Client: The target is 3-hydroxyanthranilic acid dioxygenase from Haploplasma: MKLIETYEYNNEGYLKLFSYKEWRIAMLNYIDELDINNINHVEAHQETDEVFVLLEGKCQMILYCSERSEFEIVNLEKNKIYNIPSGVYHNHTLSNDAKVLIVEQENTDSLNSIRKYFTTEEKQKLYEIWRIKNEV

The starting binder is a nanobody: EVQLVESGGGLVQPGGSLRLSCAASDYTFSSYSFGWYRQAPGKGREFVAAIYPGGSTSYADSVKGRFTISRDNSKNTVYLQMNSLRAEDTAVYYCAALHERRPNKLYWGQGTQVTVSS

This is the structural model for those sequences.
């Protein structure tokens, strides 16, 4: 066994890097499904919090409050740790050069999460908020 | 793009068993997580079980100890072994797939009916 293990991931999309007990470390890089125009849902994980750390590029967290039927967009900043508590509806959009570290519970993904797909009106509301928040 | 086709549903008495199959059409079968969901009349789809690329599994509390998900990479097929069936297990069962690299792209089969009735 090596005394230090090193992980990196430079291809598109999500990759689990390693796990310890209940938690896994993953990398999320850009992939076309993460363009704002391809975001058609939010989802809530029932069995894990999800931690996000922006390493490179830009990442916008999309949050949805079901009680108010309102979206919020948070631009992640480097050197900050963001935790999405279990049960909170979220998604994200990434710039082409983004690299995001994710920590979450093993054996969780969209398969054991609750998904809410957007209506046309909701998509329009989200896009308007995104446009105001986004840089060209 | 993966296509999913479920089979094995039917009518069974309480306490009985059924095995569902989900055939997947993709050369990268081993890179997918697979799950089973079910939907009873008038209710939303609920999670039943999942199996991940490394072979680990996750189960809803309501089916733990009664249902077993498994995969056969050589046949590109996912199974759900359902034992000790109860009336509340009556539903349409759907196979779902998620590629490990594409966390937002969820694929669904057409569903197969399971009815548990005396």
């Amino acid at each position: 066994m090596k005394l230090i293990e090193t992980y990196e991931y430079n291809n598109e999309g999500y990759l689990k890097l390693f796990s310890y007990k209940e938690w896994r470390i993953a990398m999320l890089n850009y992939i076309d499904e993460l363009d704002i125009n391809n975001i058609n849902h939010v989802e809530a994980h029932q069995e894990t919090d999800e931690v996000f750390v922006l390493l490179e590029g830009k990442c916008q967290m999309i949050l949805y409050c079901s009680e108010r039927s309102e979206f919020e967009i948070v631009n992640l900043e480097k050197n900050k740790i963001y935790n999405i508590p279990s049960g909170v509806y979220h998604n994200h959009t990434l710039s082409n050069d983004a690299k995001v570290l994710i920590v979450e519970q093993e054996n969780t993904d969209s398969l054991n999460s609750i998904r809410k797909y957007f209506t046309t009106e909701e998509k329009q509301k989200l896009y308007e908020i995104w446009r105001i928040k986004n840089e060209v | 793009e993966v296509q999913l086709v479920e089979s094995g549903g039917g009518l069974v008495q309480p306490g009985g068993s059924l095995r569902l199959s989900c055939a997947a059409s993709d050369y990268t079968f081993s890179s997918y997580s697979f799950g089973w969901y079910r939907q009873a009349p008038g209710k939303g789809r609920e999670f039943v079980a999942a199996i991940y690329p490394g072979g680990s599994t996750s189960y809803a509390d309501s089916v733990k100890g009664r249902f077993t998900i498994s995969r056969d990479n050589s046949k590109n097929t996912v199974y759900l072994q359902m034992n000790s069936l109860r009336a509340e297990d009556t539903a349409v069962y759907y196979c779902a797939a998620l590629h490990e690299r594409r966390p937002n792209k969820l694929y669904w089969g057409q569903g197969t009916q399971v009815t548990v009735s005396s």

How does it sit?

Consultant: Every structure and binding effect here is a computed prediction, not a measurement. Numbering runs sequentially along each chain, without an antibody scheme.

The binder's Tyr37, Phe47 and Ala50 gather around Leu111 in a target loop. Along that loop, the binder's Ser33 hydrogen-bonds to Asp109, and its Tyr52 and Ser56 to Asn107. In CDR3, Arg102 forms salt bridges with the target's Asp32 and Glu33, Pro103 rests on its Tyr14, and Leu106 lies against its Arg115. Each mutant is compared with the template, meaning the best design so far.

Client: Say we put A96G into the binder. Gain, loss, or no real change?

Consultant: No real change is predicted, so the template stays. Ala96 in CDR3 only grazes the target's Leu111, as does glycine, so the methyl group seems to contribute little.

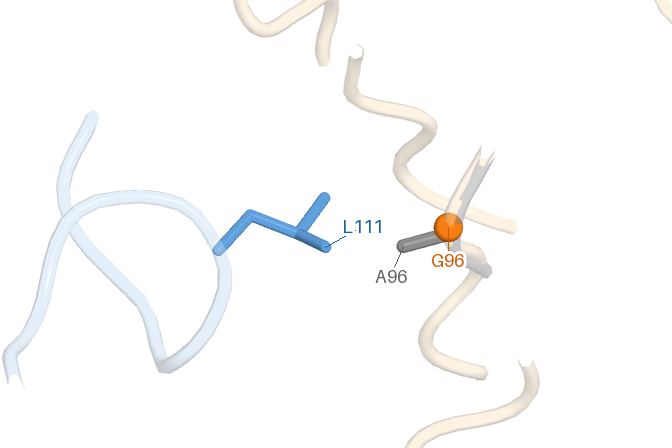
A96G near the target's Leu111, with the old side chain gray, the new one orange and target residues blue. Here and below, any dashes link polar atoms that lie close in one sampled model; the description keeps to bonds found in a majority of the models.

Client: Does S56D with P103S tend to improve or spoil binding?

Consultant: It is predicted to spoil it badly. The mutant has no reliable pose, so its contacts are unknown. In the template, Ser56 bonds to the target's Asn107, while Pro103 touches Tyr14 and makes a backbone hydrogen bond to Ser110. Either replacement could be responsible.

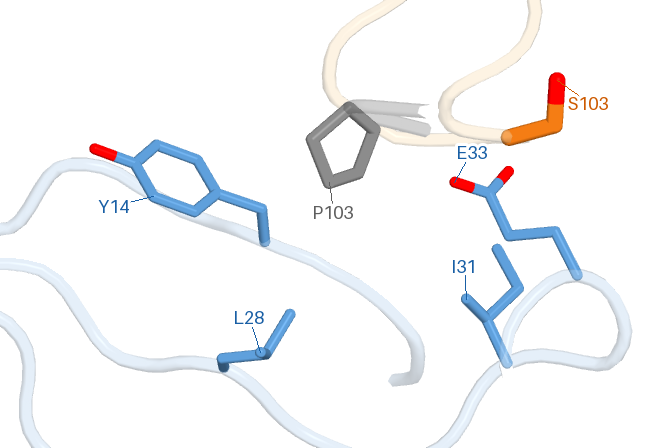
P103S laid onto the earlier design's pose, with the target's Tyr14, Leu28, Ile31 and Glu33.

Client: Does the E100D mutant bind more tightly or more loosely than the template?

Consultant: Far more loosely by prediction, with no dependable placement on the target. Glu100 in CDR3 merely brushes the target's Tyr14, and aspartate keeps the charge on a shorter chain. The contacts don't explain so large a drop.

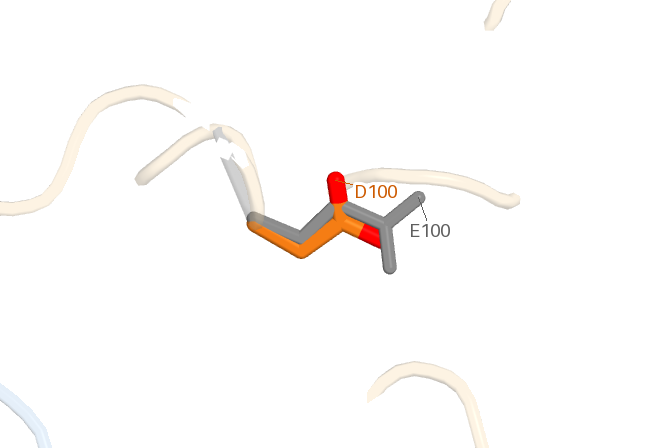
E100D, with no target residue close enough to be drawn.

Client: Would swapping the template for S33N with R102T improve our hit?

Consultant: No, a large predicted setback, and the pose becomes uncertain. Threonine cannot reproduce Arg102's salt bridges to the target's Asp32 and Glu33, and asparagine may not suit Ser33's bond to Asp109. The two effects can't be separated.

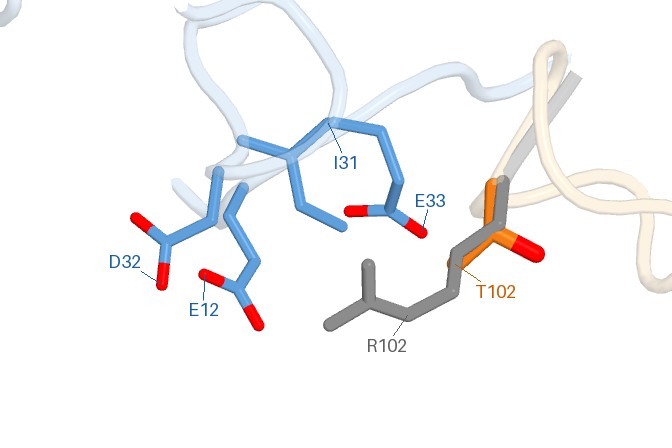
R102T with the target's Glu12, Ile31, Asp32 and Glu33.

Client: Is binding lost or kept with F34W and R102K?

Consultant: Predicted binding declines steeply, with no convincing pose. Lysine keeps the charge but lacks the broad guanidinium group that Arg102 offers the target's acidic residues. Phe34 in CDR1 scarcely reaches the target's Leu111, yet a bulkier tryptophan might disturb the binder itself. Either could be the cause.

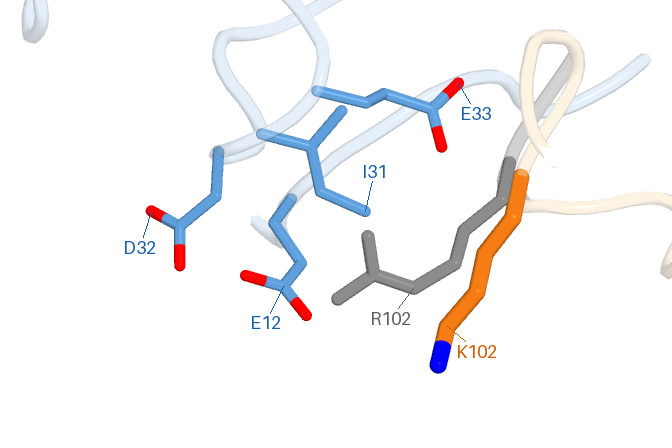
R102K with the target's Glu12, Ile31, Asp32 and Glu33.

Client: Your verdict on L106Y: a help, a hindrance, or neither?

Consultant: A major hindrance in the prediction, and no trustworthy pose emerges. Leu106 lies against the target's Arg115, where tyrosine's larger, rigid ring may not fit.

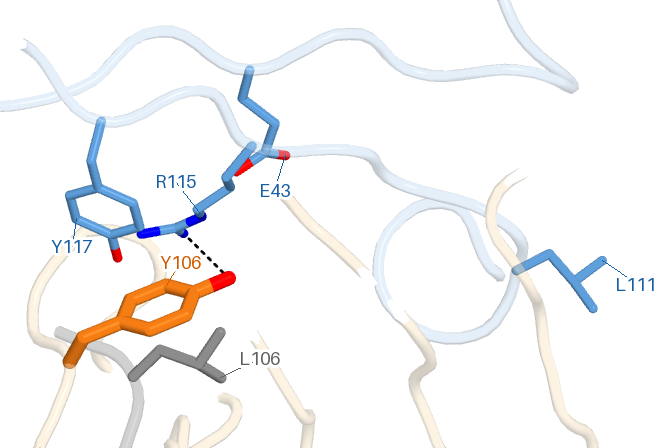
L106Y with the target's Glu43, Leu111, Arg115 and Tyr117.

Client: Suppose we introduce F34G. Gain, loss, or no real change?

Consultant: A predicted gain, and it becomes the template. Position 34 makes only glancing contact with the target's Leu111 before and after, and the binder's Arg101 loses its hydrogen bond to Tyr9. The contacts don't account for the gain, though removing the ring might let nearby binder residues settle differently.

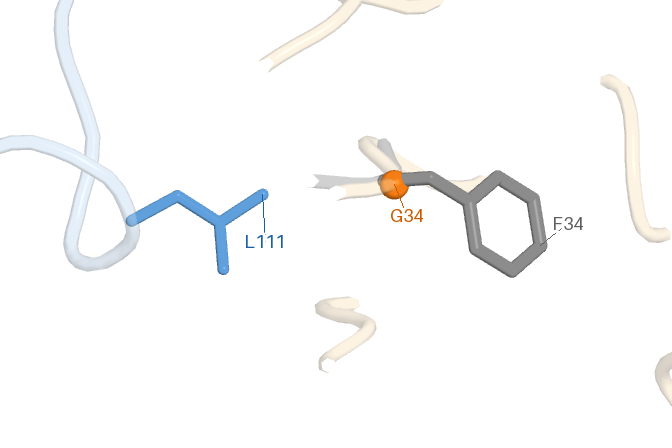
F34G near the target's Leu111.

Client: Does P103R tend to improve or spoil binding?

Consultant: It is predicted to improve it, and we carry it forward. Arginine keeps proline's contact with the target's Tyr14 and the backbone bond to Arg115, while the other backbone bond moves from Ser110 to Glu33. The binder's Leu98 now reaches Leu111, its Leu106 reaches Ser110, and its Asn104 bonds to His41 in place of Asn91.

This resettling of CDR3 may outweigh the like charge of the target's nearby Arg24. Simply removing proline may not be enough, given the mutant containing P103S.

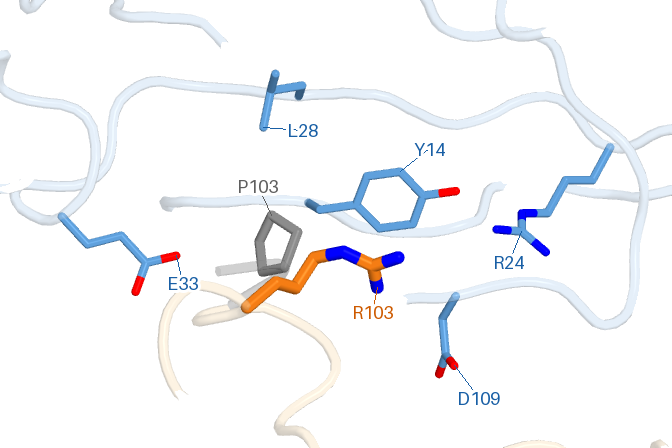
P103R with the target's Tyr14, Arg24, Leu28, Glu33 and Asp109.

Client: Does S33M with R101T bind more tightly or more loosely?

Consultant: Much more loosely, as modelled. Methionine touches the target's Asp109 and Leu111 but cannot make serine's hydrogen bond to Asp109. Thr101 lacks Arg101's backbone pairing with the target's Tyr14, and the binder's Tyr52 and Ser56 both let go of Asn107. Separate parts of the interface suffer, so neither replacement takes the blame alone.

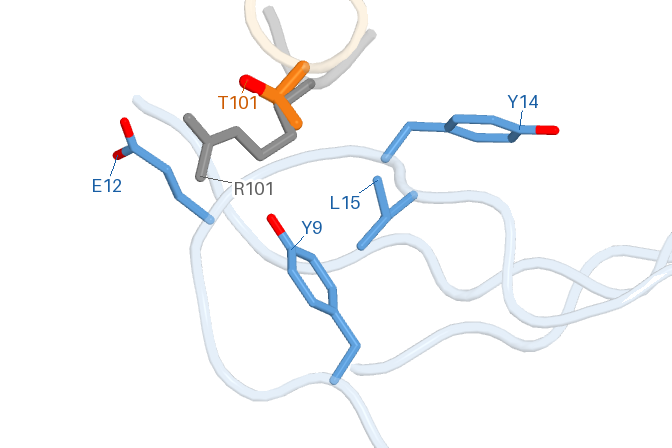
R101T with the target's Tyr9, Glu12, Tyr14 and Leu15.

Client: Would switching to Y52W improve our hit?

Consultant: No, it's predicted to be a lateral move, so tyrosine stays. Both rings at this CDR2 position cover the target's Asn107, Thr108 and Asp109. Tryptophan trades a hydrogen bond to the Asn107 backbone for one to Asp109 and also touches Asn112. The binder's Ser58 loses its bond to Asn107, and its Leu98 leaves Leu111. These changes appear to cancel.

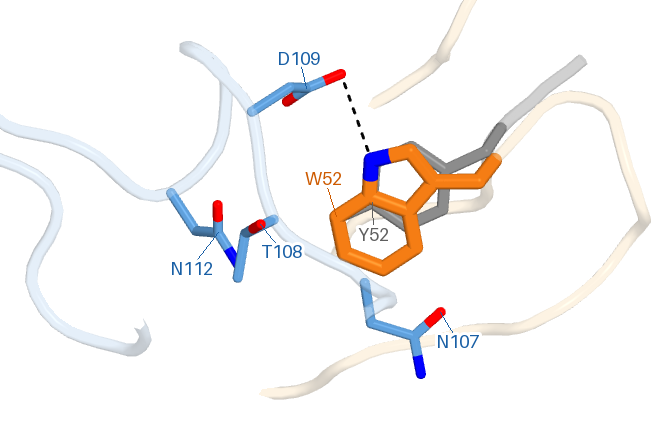
Y52W with the target's Asn107, Thr108, Asp109 and Asn112.

Client: Is binding lost or kept with E100L and R101Y?

Consultant: Computed binding falls sharply. Leu100 stays as peripheral as glutamate was, and Tyr101 keeps the backbone pairing with the target's Tyr14 while adding contact with Leu15. However, the binder's Arg102 loses a salt bridge to Glu12, and its Asn104 exchanges a bond to His41 for one to the Glu33 backbone. Removing both charges may unsettle CDR3, but the contacts explain the drop only weakly.

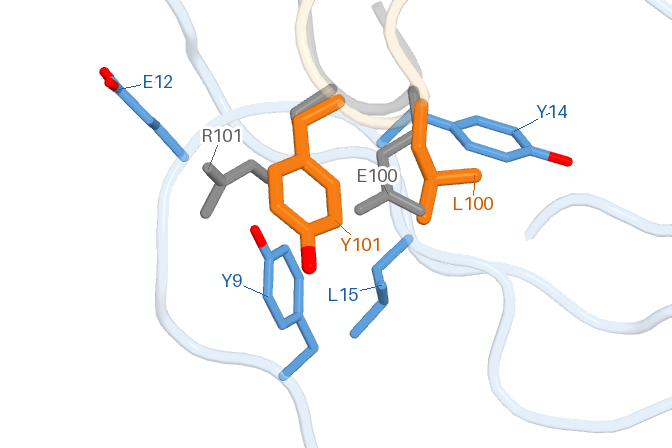
E100L and R101Y with the target's Tyr9, Glu12, Tyr14 and Leu15.

Client: Is L106V a help, a hindrance, or neither?

Consultant: Neither, by prediction, and the template is unchanged. Leucine rests on the target's Ser110 and Arg115, whereas the shorter valine only skims them. This site seems to tolerate less bulk more readily than more.

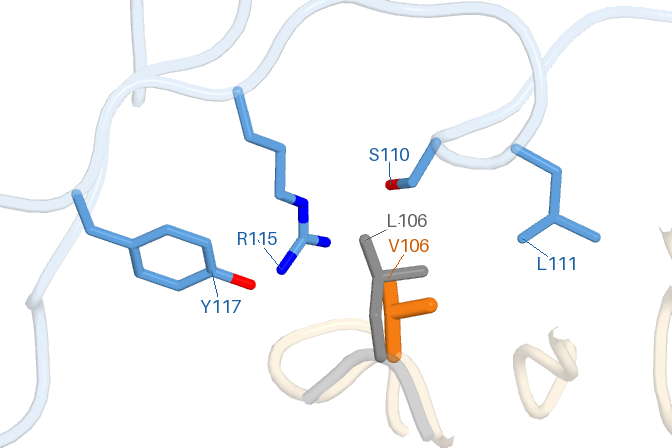
L106V with the target's Ser110, Leu111, Arg115 and Tyr117.

Client: Say we make T57K. Gain, loss, or no real change?

Consultant: No real change is expected, so we don't keep it. Thr57 in CDR2 hardly meets the target's Asn107, while Lys57 bonds to it through the backbone, which needs no positive charge. The binder's Ser56 loses its own bond to Asn107, and its Ser58 gains one to Asn112. It looks like an even exchange.

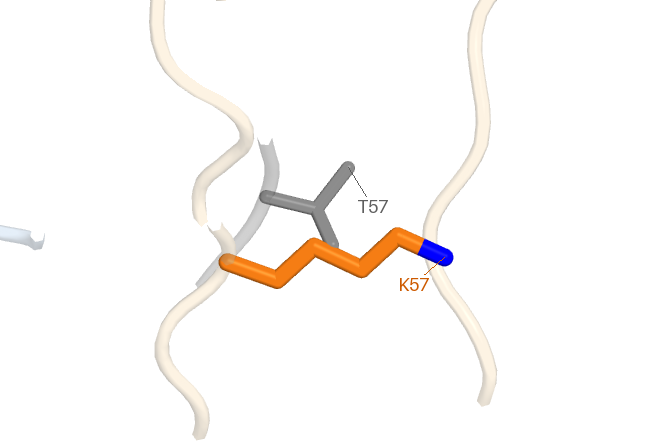
T57K, with no target residue close enough to be drawn.

Client: Does L98A tend to improve or spoil binding?

Consultant: The prediction suggests neither, and leucine stays. Alanine keeps contact with the target's Leu111 but gives up Asp109 and Ser110. The binder's Arg103 gains a salt bridge to Glu104 and a backbone bond to Ser110, perhaps compensating. Meanwhile its Arg102 loses Glu12 and its Asn104 loses the bond to His41, so those links seem dispensable.

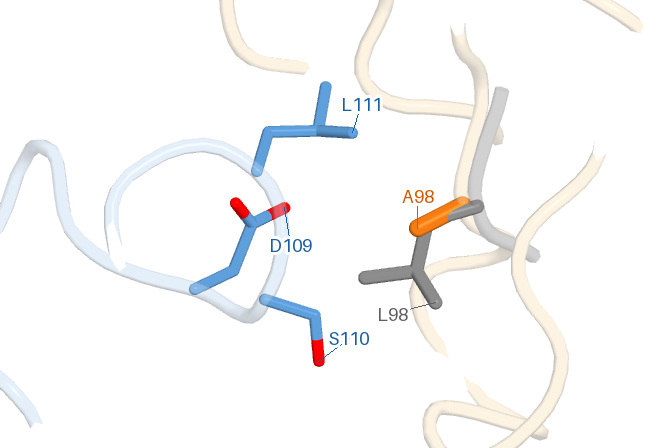
L98A with the target's Asp109, Ser110 and Leu111.

Client: Does A96V with L106I bind more tightly or more loosely?

Consultant: More tightly, as predicted, making this the new template. Valine presses against the target's Leu111 where alanine fell short, and isoleucine keeps leucine's contacts with Ser110 and Arg115. The binder's Asn104 swaps its bond to His41 for one to the Glu33 backbone, and its Arg101 loses the pairing with Tyr14. Fuller hydrophobic packing around Leu111 is a plausible reason, but neither replacement is tested alone.

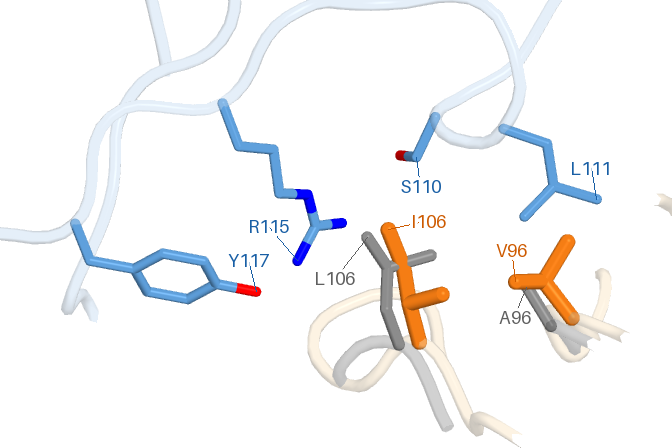
A96V and L106I with the target's Ser110, Leu111, Arg115 and Tyr117.

Client: Would moving to N104Y with I106F improve our hit?

Consultant: No, a predicted setback. Tyr104 keeps its own backbone bonds to the target's Glu33 and Arg115, but loses asparagine's side-chain bonds to the backbone of Glu33 and Asn38. Phe106 adds contact with Leu111 while the binder's Tyr37 stops packing there, which suggests crowding. Either ring could be costly, and Arg101 regaining its pairing with Tyr14 doesn't make up for it.

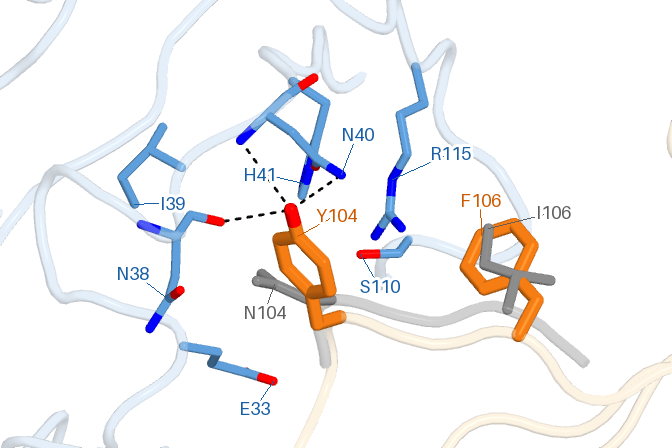
N104Y and I106F with the target's Glu33, Asn38, His41, Ser110 and Arg115.

Client: Is binding lost or kept with Y52S?

Consultant: Modelled binding drops heavily. Tyr52 covers the target's Asn107, Thr108 and Asp109, bonding to Asn112 and the Asn107 backbone, whereas serine only grazes Asp109. The binder's Tyr37 also stops packing against Leu111, and new hydrogen bonds elsewhere don't compensate. Since tryptophan is tolerated, a broad aromatic surface is probably what matters.

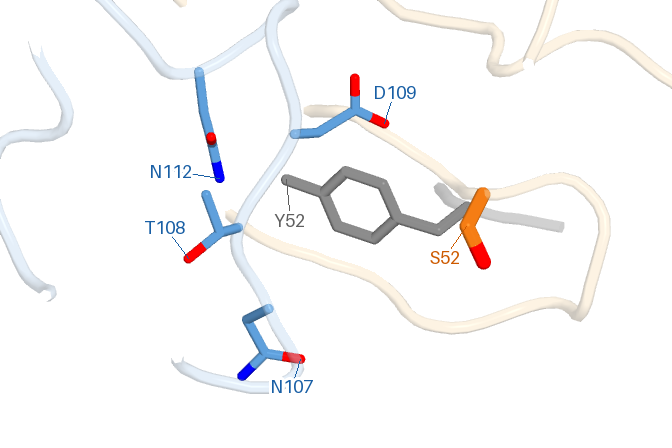
Y52S with the target's Asn107, Thr108, Asp109 and Asn112.

Client: Which design is best overall?

Consultant: The one carrying F34G, A96V, P103R and L106I. It has a confidently modelled interface and is predicted to bind far better than the start.

Its sequence is: EVQLVESGGGLVQPGGSLRLSCAASDYTFSSYSGGWYRQAPGKGREFVAAIYPGGSTSYADSVKGRFTISRDNSKNTVYLQMNSLRAEDTAVYYCVALHERRRNKIYWGQGTQVTVSS

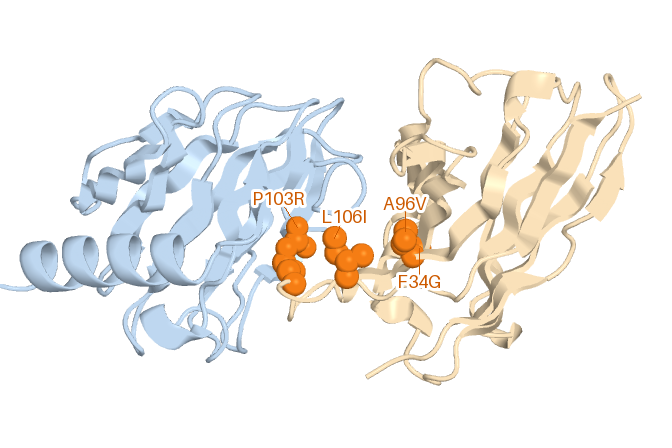
The whole final complex, with the target pale blue, the binder pale orange and side chains that differ from the start as orange spheres.

Client: What does this target want from a binder?

Consultant: The predictions favor enclosing the target's Leu111 with hydrophobic surfaces, here the binder's Tyr37, Phe47, Ala50, Val96 and Leu98, although position 98 can be smaller. They favor a large aromatic at binder position 52 over the target's Asn107 to Asp109, and glycine at 34, for reasons the contacts leave open.

In CDR3, they favor arginine at 103 against the target's Tyr14 and an aliphatic side chain at 106 beside its Arg115. The binder's Arg102 suits the target's acidic Glu12, Asp32 and Glu33, its Asn104 reaches the target's backbone, and its Ser33 bonds to Asp109. All three look worth keeping, though the evidence comes only from paired replacements.

The predictions argue against a small residue at 52, an aromatic ring at 106, and shortening Glu100, even though it sits at the edge of the interface.